Biochemist: A tryptophan sits in a helix of our target, the Xre/MbcA/ParS-like toxin-binding domain of a Polaromonas antitoxin. How does a nanobody fit around it?

The target reads: MDSQYDAKFIEDLQEAGLAPMLSPTRYISALGIDAKTLARNAGVPVSAVTKAPDAANIQRYLRNNLRVIKAAYDVSGGDLAKSLHWFRTEPLPMFGQRTAEQMVSAGQVDDVIRLIDSFHAGAAG

The starting nanobody, numbered sequentially, reads: QVQLVESGGGLVQVGGSLRLSCVVSGSNFYWYRVGWYRQAPGKRREMVADILGLGFSNYAGSVKGRFTISRDNAKKTSYLQMNNVKPEDTGVYYCRLTRNRSYWGQGTQVTVSS

Predicted complex (target, then binder):
Amino acid sequence: MDSQYDAKFIEDLQEAGLAPMLSPTRYISALGIDAKTLARNAGVPVSAVTKAPDAANIQRYLRNNLRVIKAAYDVSGGDLAKSLHWFRTEPLPMFGQRTAEQMVSAGQVDDVIRLIDSFHAGAAG
Amino acid sequence: QVQLVESGGGLVQVGGSLRLSCVVSGSNFYWYRVGWYRQAPGKRREMVADILGLGFSNYAGSVKGRFTISRDNAKKTSYLQMNNVKPEDTGVYYCRLTRNRSYWGQGTQVTVSS
Repeated sequence: MDSQYDAKFIEDLQEAGLAPMLSPTRYISALGIDAKTLARNAGVPVSAVTKAPDAANIQRYLRNNLRVIKAAYDVSGGDLAKSLHWFRTEPLPMFGQRTAEQMVSAGQVDDVIRLIDSFHAGAAG
Repeated sequence: QVQLVESGGGLVQVGGSLRLSCVVSGSNFYWYRVGWYRQAPGKRREMVADILGLGFSNYAGSVKGRFTISRDNAKKTSYLQMNNVKPEDTGVYYCRLTRNRSYWGQGTQVTVSS
């Protein structure tokens, strides 16, 4: 159980005094990306990242990303750095060499979760 | 049918390097954990390293920092890069695929000479 580490990572991404609202700018920093990339992936104008961080579609996109990152973290044996790198860079053969990040951007978060879960249960894909 | 063919074994001097390969056919390679195991005479077969299709890897403490496991899912191949080898690394190295059951290769001999 690595609940303290998970809680700290999530806490570091939240707006101060506005939990459970996630901070797009803290997310950008944690993943090493920029506002343009986040906006493109979330399907919003770049200005919305700073002017409407509480928008439902931004918040839903961030939550879905963190859901996948957490699942990868668990299967990685608790290695956040590897999980973040995997999330952004590892091509997934069954998904046309798209990354997990690209899959979530396309609204296919459940497909990625099912993939990750298959390595816990040993189930055939 | 699932087949695993190891190659790359041989004689290597202490401190040297060797790269082992495991080519897999007859499976959906991505869904299997790939492991490298070794067995010295009179000893039990032991895990050296493994790697998930997702790309996450683990190492035995005795080889961490010296050996690197990798996989190329498009080529259905796993590699074990062995650097700074020691006499204790001598043994037969086996490739293992694991999902619901395990499949083993026939092994490749690595001999570290002083």

Structural biologist: Every structure and outcome here is computed, not measured. In CDR2, Leu54 and Phe56 rest against that tryptophan, the target's Trp86, while Leu52 meets target Phe119. In CDR1, Tyr30 and Trp31 share target Met94. Each candidate changes the nanobody and is compared with the parent, the best design so far.

Biochemist: What does L54E do?

Structural biologist: Predicted affinity falls sharply. Leu54 lies against target Trp86, Leu115 and Phe119, with a backbone hydrogen bond to Trp86. Glutamate yields no reliable pose, perhaps because burying a charge there is costly.

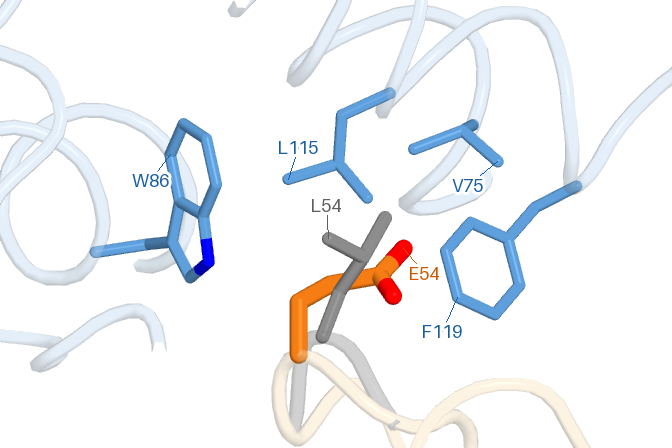
L54E overlaid on the parent's pose near target Trp86, Leu115 and Phe119, with the old side chain gray, the new orange and the target blue. In every panel, a dashed line is a polar contact in that particular model; the discussion ignores those that don't recur across predictions.

Biochemist: And Y30E, L54M and F56L together?

Structural biologist: That candidate ranks lower, and its placement is uncertain. It removes two rings: Tyr30 from target Pro93, Met94 and Phe119, and Phe56 from target Val75, Ser76, Lys82, Ser83 and Trp86. Lost packing is plausible, but no single change can be blamed.

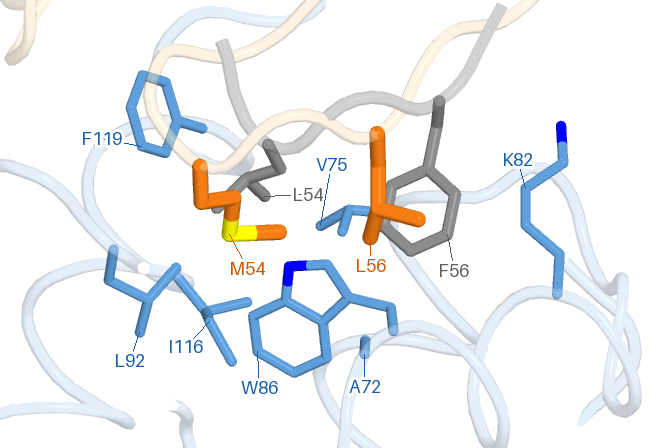
L54M and F56L near target Val75, Lys82, Trp86 and Phe119.

Biochemist: What about Y30F and L52F, with N100R in CDR3?

Structural biologist: Predicted binding is reduced. Position 30 loses its hydroxyl, position 52 grows beside target Phe119, and Asn100 has no steady contact to lose. Without a dependable pose, the cause stays open.

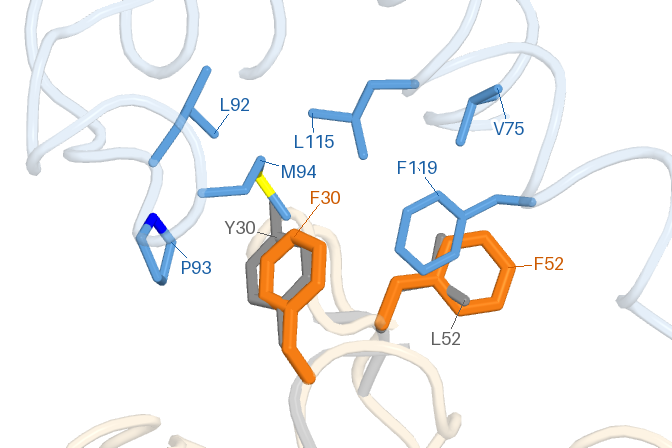
Y30F and L52F near target Pro93, Met94 and Phe119.

Biochemist: Suppose L52F comes with Y30L.

Structural biologist: The pair scores far below the parent, with no settled binding mode. Both positions touch target Phe119 in the parent, and moving a ring from one to the other may spoil that fit.

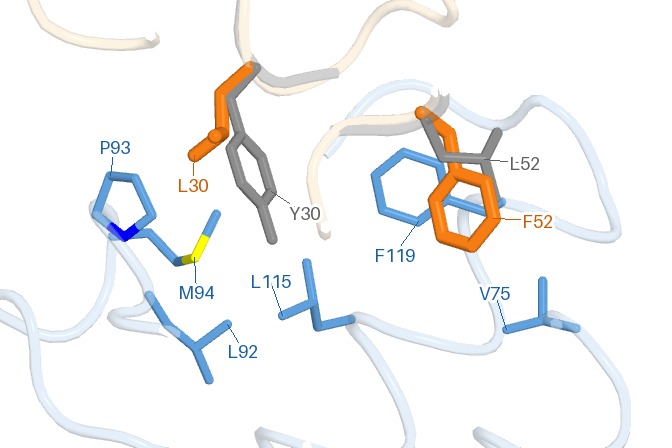
Y30L and L52F overlaid on the parent's pose near target Pro93, Met94 and Phe119.

Biochemist: How do L54F and R99S fare?

Structural biologist: They are predicted to be strongly deleterious, and the complex is poorly defined. Arg99, in CDR3, only grazes the target's C-terminal tail. Phenylalanine might crowd the space Leu54 fills, though the effects cannot be separated.

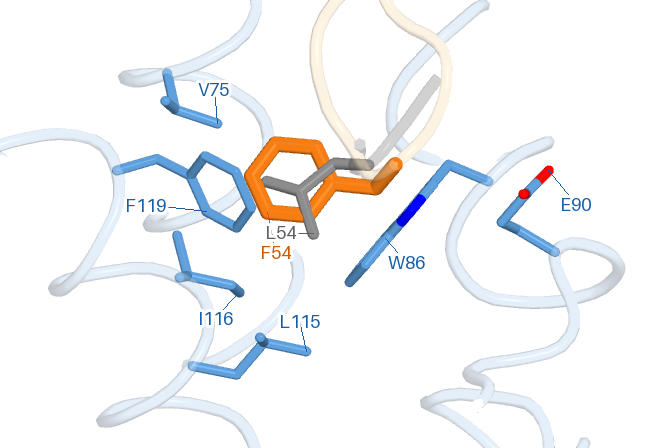
L54F overlaid on the parent's pose near target Trp86, Leu115 and Phe119.

Biochemist: Y30N, F56A and N100D?

Structural biologist: Predicted affinity falls steeply. No convincing pose emerges, but asparagine and alanine seem too small to cover the surfaces that Tyr30 and Phe56 occupy.

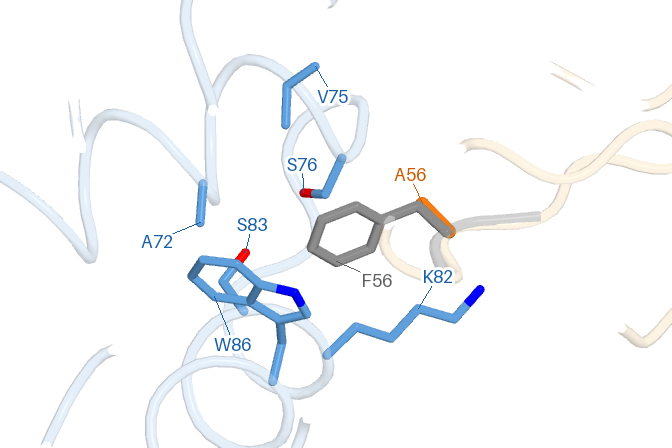
F56A overlaid on the parent's pose near target Val75, Lys82 and Trp86.

Biochemist: Then Y30L, L54F and F56Y?

Structural biologist: This set ranks much lower, again without a trustworthy pose. All three replace residues that pack against the target with fairly hydrophobic ones, so hydrophobicity alone appears insufficient.

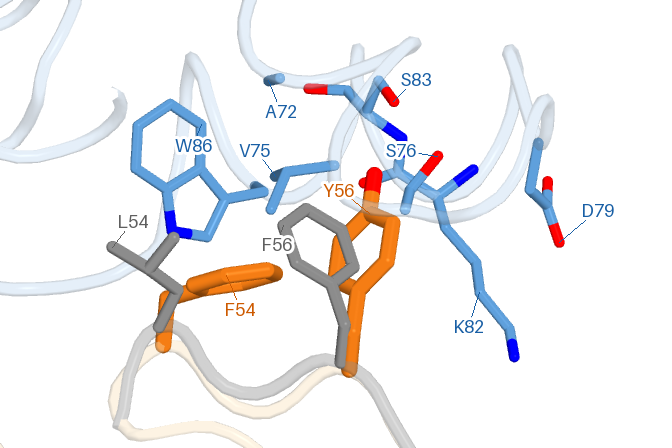
L54F and F56Y overlaid on the parent's pose near target Val75, Lys82 and Trp86.

Biochemist: What happens with L52V and F56T?

Structural biologist: Predicted binding is greatly reduced, and the docking is unresolved. These shorter, beta-branched side chains may fall short of target Phe119 and Trp86, respectively. The starting design remains the parent.

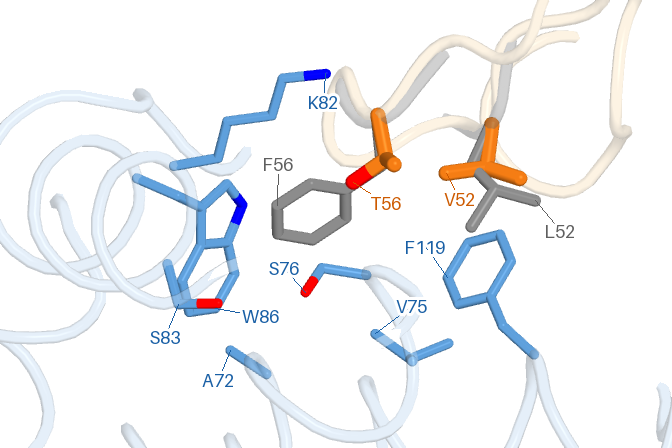
L52V and F56T overlaid on the parent's pose near target Val75, Trp86 and Phe119.

Biochemist: And G55T, in CDR2?

Structural biologist: It is predicted to be beneficial and becomes the parent. Gly55 has no steady partner, whereas threonine nestles against target Lys82, His85 and Trp86 and hydrogen-bonds to target Glu90 through both backbone and side chain.

Its neighbours shift too. Tyr30 gains a hydrogen bond to Glu90 and touches target Leu92. Leu54 leaves Trp86 and Leu115 for target Glu90 and Pro91. One small polar side chain seems to reseat the interface.

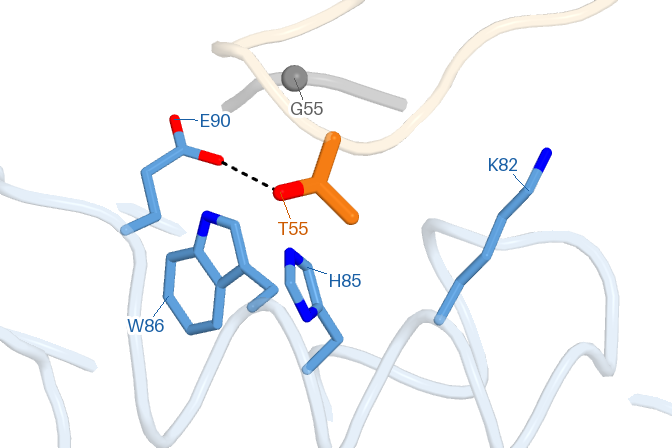
G55T beside target Lys82, His85, Trp86 and Glu90.

Biochemist: What of W31Y with L54K?

Structural biologist: Predicted affinity rises, and both are carried forward. Tyr31 keeps target Met94 and Leu115 but loses Ser118. Lys54 retains the backbone bond to target Glu90, and Tyr30 adds a hydrogen bond to target Trp86. Lysine may suit its acidic neighbour, but no salt bridge appears, and neither change is isolated.

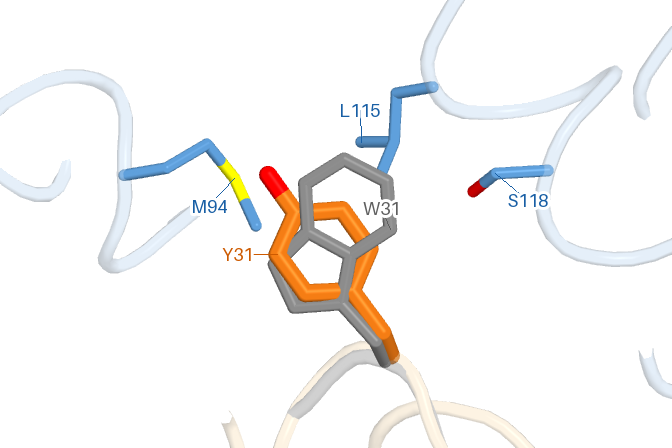
W31Y beside target Met94, Leu115 and Ser118.

Biochemist: How about L52N and R99Q?

Structural biologist: They score well below the parent. Asn52 bonds to the backbone of target Phe119, and Gln99 forms a backbone bond with target Gly122. However, position 52 loses target Val75, and Thr55 loses target His85. The new hydrogen bonds apparently do not repay the lost packing.

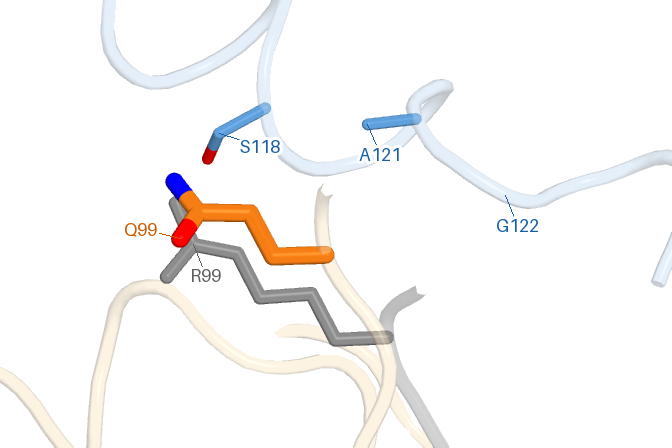
R99Q near target Ser118, Ala121 and Gly122.

Biochemist: T55L alone?

Structural biologist: Predicted binding is sharply reduced. Leucine still touches target His85 and Trp86 and makes a backbone bond to Lys82, but both bonds to Glu90 vanish. That suggests threonine's hydroxyl matters beyond filling space.

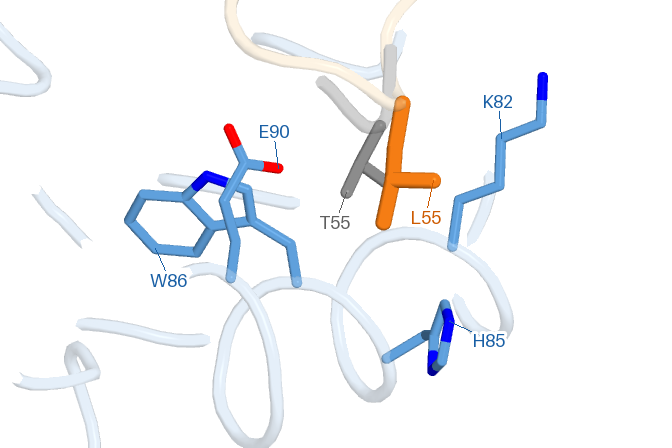
T55L near target Lys82, His85, Trp86 and Glu90.

Biochemist: And K54L, T55G and N100S?

Structural biologist: The candidate ranks far lower. With the starting CDR2 restored, Leu54 returns to target Trp86 and Phe119, Gly55 only brushes target Lys82, and Ser100 gives up a faint contact with the tail. Positions 30, 54 and 55 all release target Glu90, which probably explains the fall.

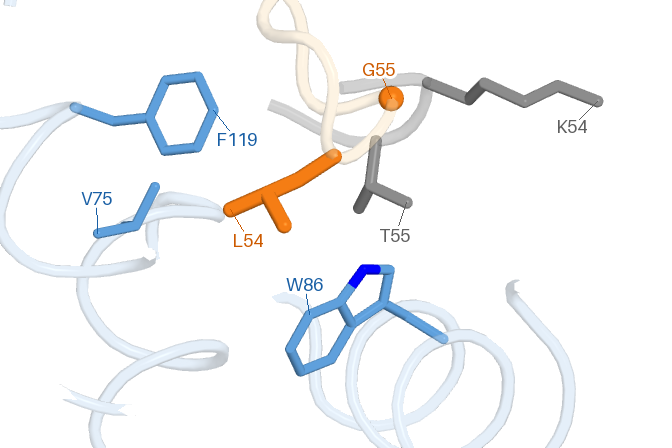
K54L and T55G near target Val75, Trp86 and Phe119, with the parent overlaid on the new pose.

Biochemist: What do Y30R and Y31D do?

Structural biologist: Predicted affinity falls a long way, and no firm pose remains. Both tyrosines cover target Met94 and Leu115, and Tyr30 also bonds to target Trp86 and Glu90. These two charged replacements presumably cannot reproduce that arrangement.

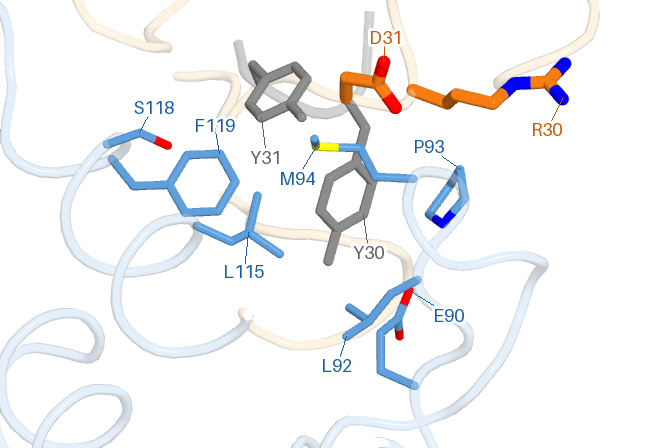
Y30R and Y31D near target Glu90, Met94, Leu115 and Phe119.

Biochemist: Y30L and L52F on this parent, plus S57D?

Structural biologist: The combination is predicted to be highly deleterious, with the binding mode in doubt. Leucine cannot supply Tyr30's side-chain hydrogen bonds. Ser57, in CDR2, binds target Lys82 through its backbone, and a complementary charge there does not rescue the set.

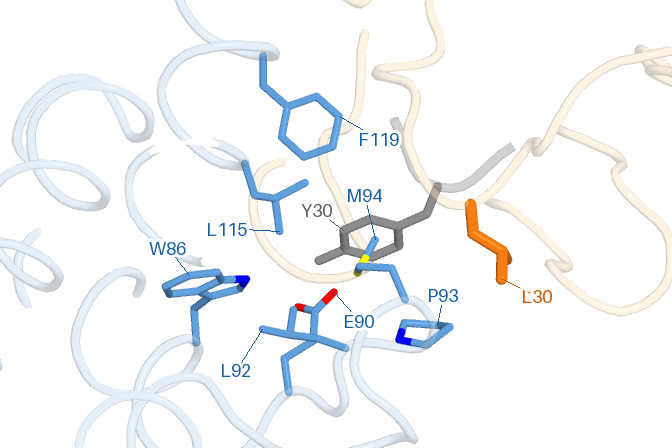
Y30L near target Trp86, Glu90, Pro93 and Met94.

Biochemist: And Y30F by itself?

Structural biologist: It scores far below the parent. Removing just the hydroxyl costs the bonds to target Trp86 and Glu90. The ring keeps only target Pro93 and Met94, and Thr55 slips off target His85. The hydroxyl seems to hold the ring in its wider packing.

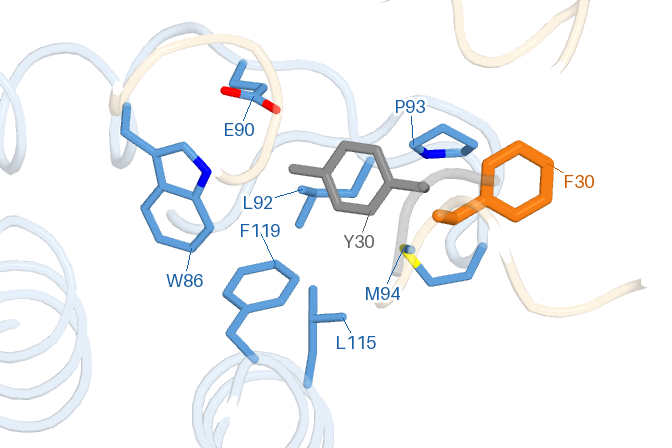
Y30F near target Trp86, Glu90, Pro93 and Met94.

Biochemist: What about Y31R, K54N and S57N?

Structural biologist: Predicted binding is improved, making this the parent. Arg31 gives up target Met94, keeps Leu115 and hydrogen-bonds to Ser118, whose backbone now also binds the nanobody's Arg99. Asn54 preserves the backbone bond to target Glu90, so a positive charge seems dispensable there. Asn57 adds a side-chain bond to target Lys82. These polar links may all help, but the credit cannot be divided.

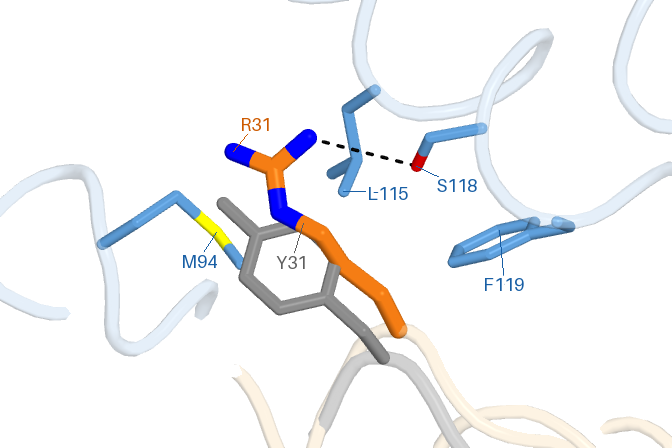
Y31R beside target Met94, Leu115, Ser118 and Phe119.

Biochemist: And T55I with T98F?

Structural biologist: Predicted affinity falls markedly, leaving no credible pose. Isoleucine keeps threonine's branching but lacks the hydroxyl for target Glu90, echoing T55L. Phenylalanine may also be too bulky where Thr98, in CDR3, meets target Gly122.

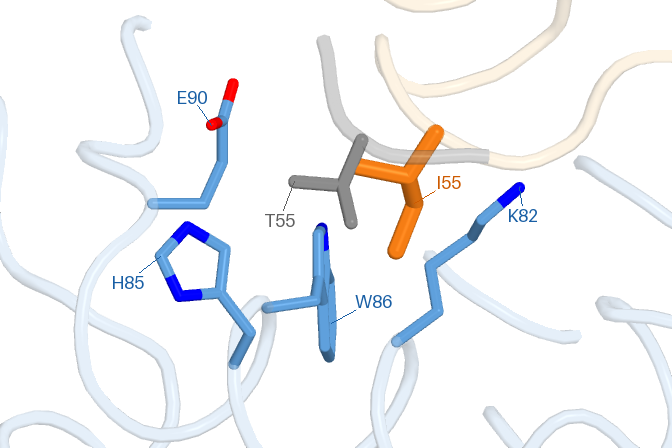
T55I near target Lys82, His85, Trp86 and Glu90.

Biochemist: Which design comes out best?

Structural biologist: The one carrying W31R, L54N, G55T and S57N. It ranks far higher than the start, with a confidently predicted interface.

Its sequence is: QVQLVESGGGLVQVGGSLRLSCVVSGSNFYRYRVGWYRQAPGKRREMVADILGNTFNNYAGSVKGRFTISRDNAKKTSYLQMNNVKPEDTGVYYCRLTRNRSYWGQGTQVTVSS

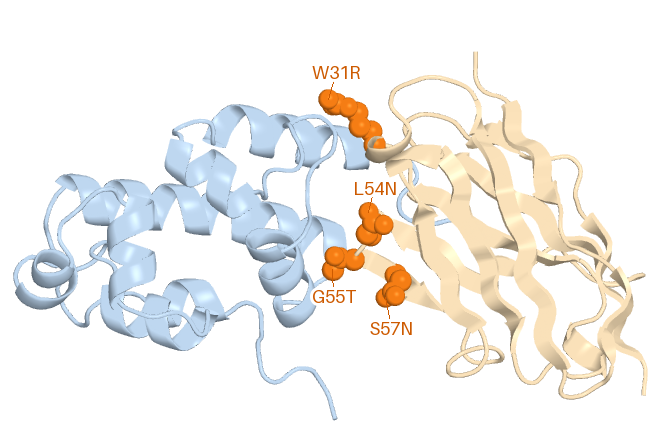
The final complex, with the target pale blue, the nanobody pale orange and side chains differing from the start as orange spheres.

Biochemist: So what does this target want from a binder?

Structural biologist: The predictions favor hydrophobic packing anchored by hydroxyls around the target's Trp86 and Glu90. Single changes give the clearest support to Tyr30, which bonds to both and spreads over the target's Leu92 to Met94, Leu115 and Phe119, and to Thr55, which bonds to Glu90.

On evidence from combined changes, they favor keeping Leu52 against target Val75 and Phe119, and Phe56 against target Lys82 and Trp86. Polar residues suit the edges: Arg31 toward target Ser118, Asn57 toward target Lys82 and, once Thr55 is present, Asn54 beside Glu90. Thr98 and Arg99 hold the target's tail.

The predictions argue against losing either hydroxyl, replacing the side chains at 52 or 56, or putting an acid at 54 while that position faces the hydrophobic patch.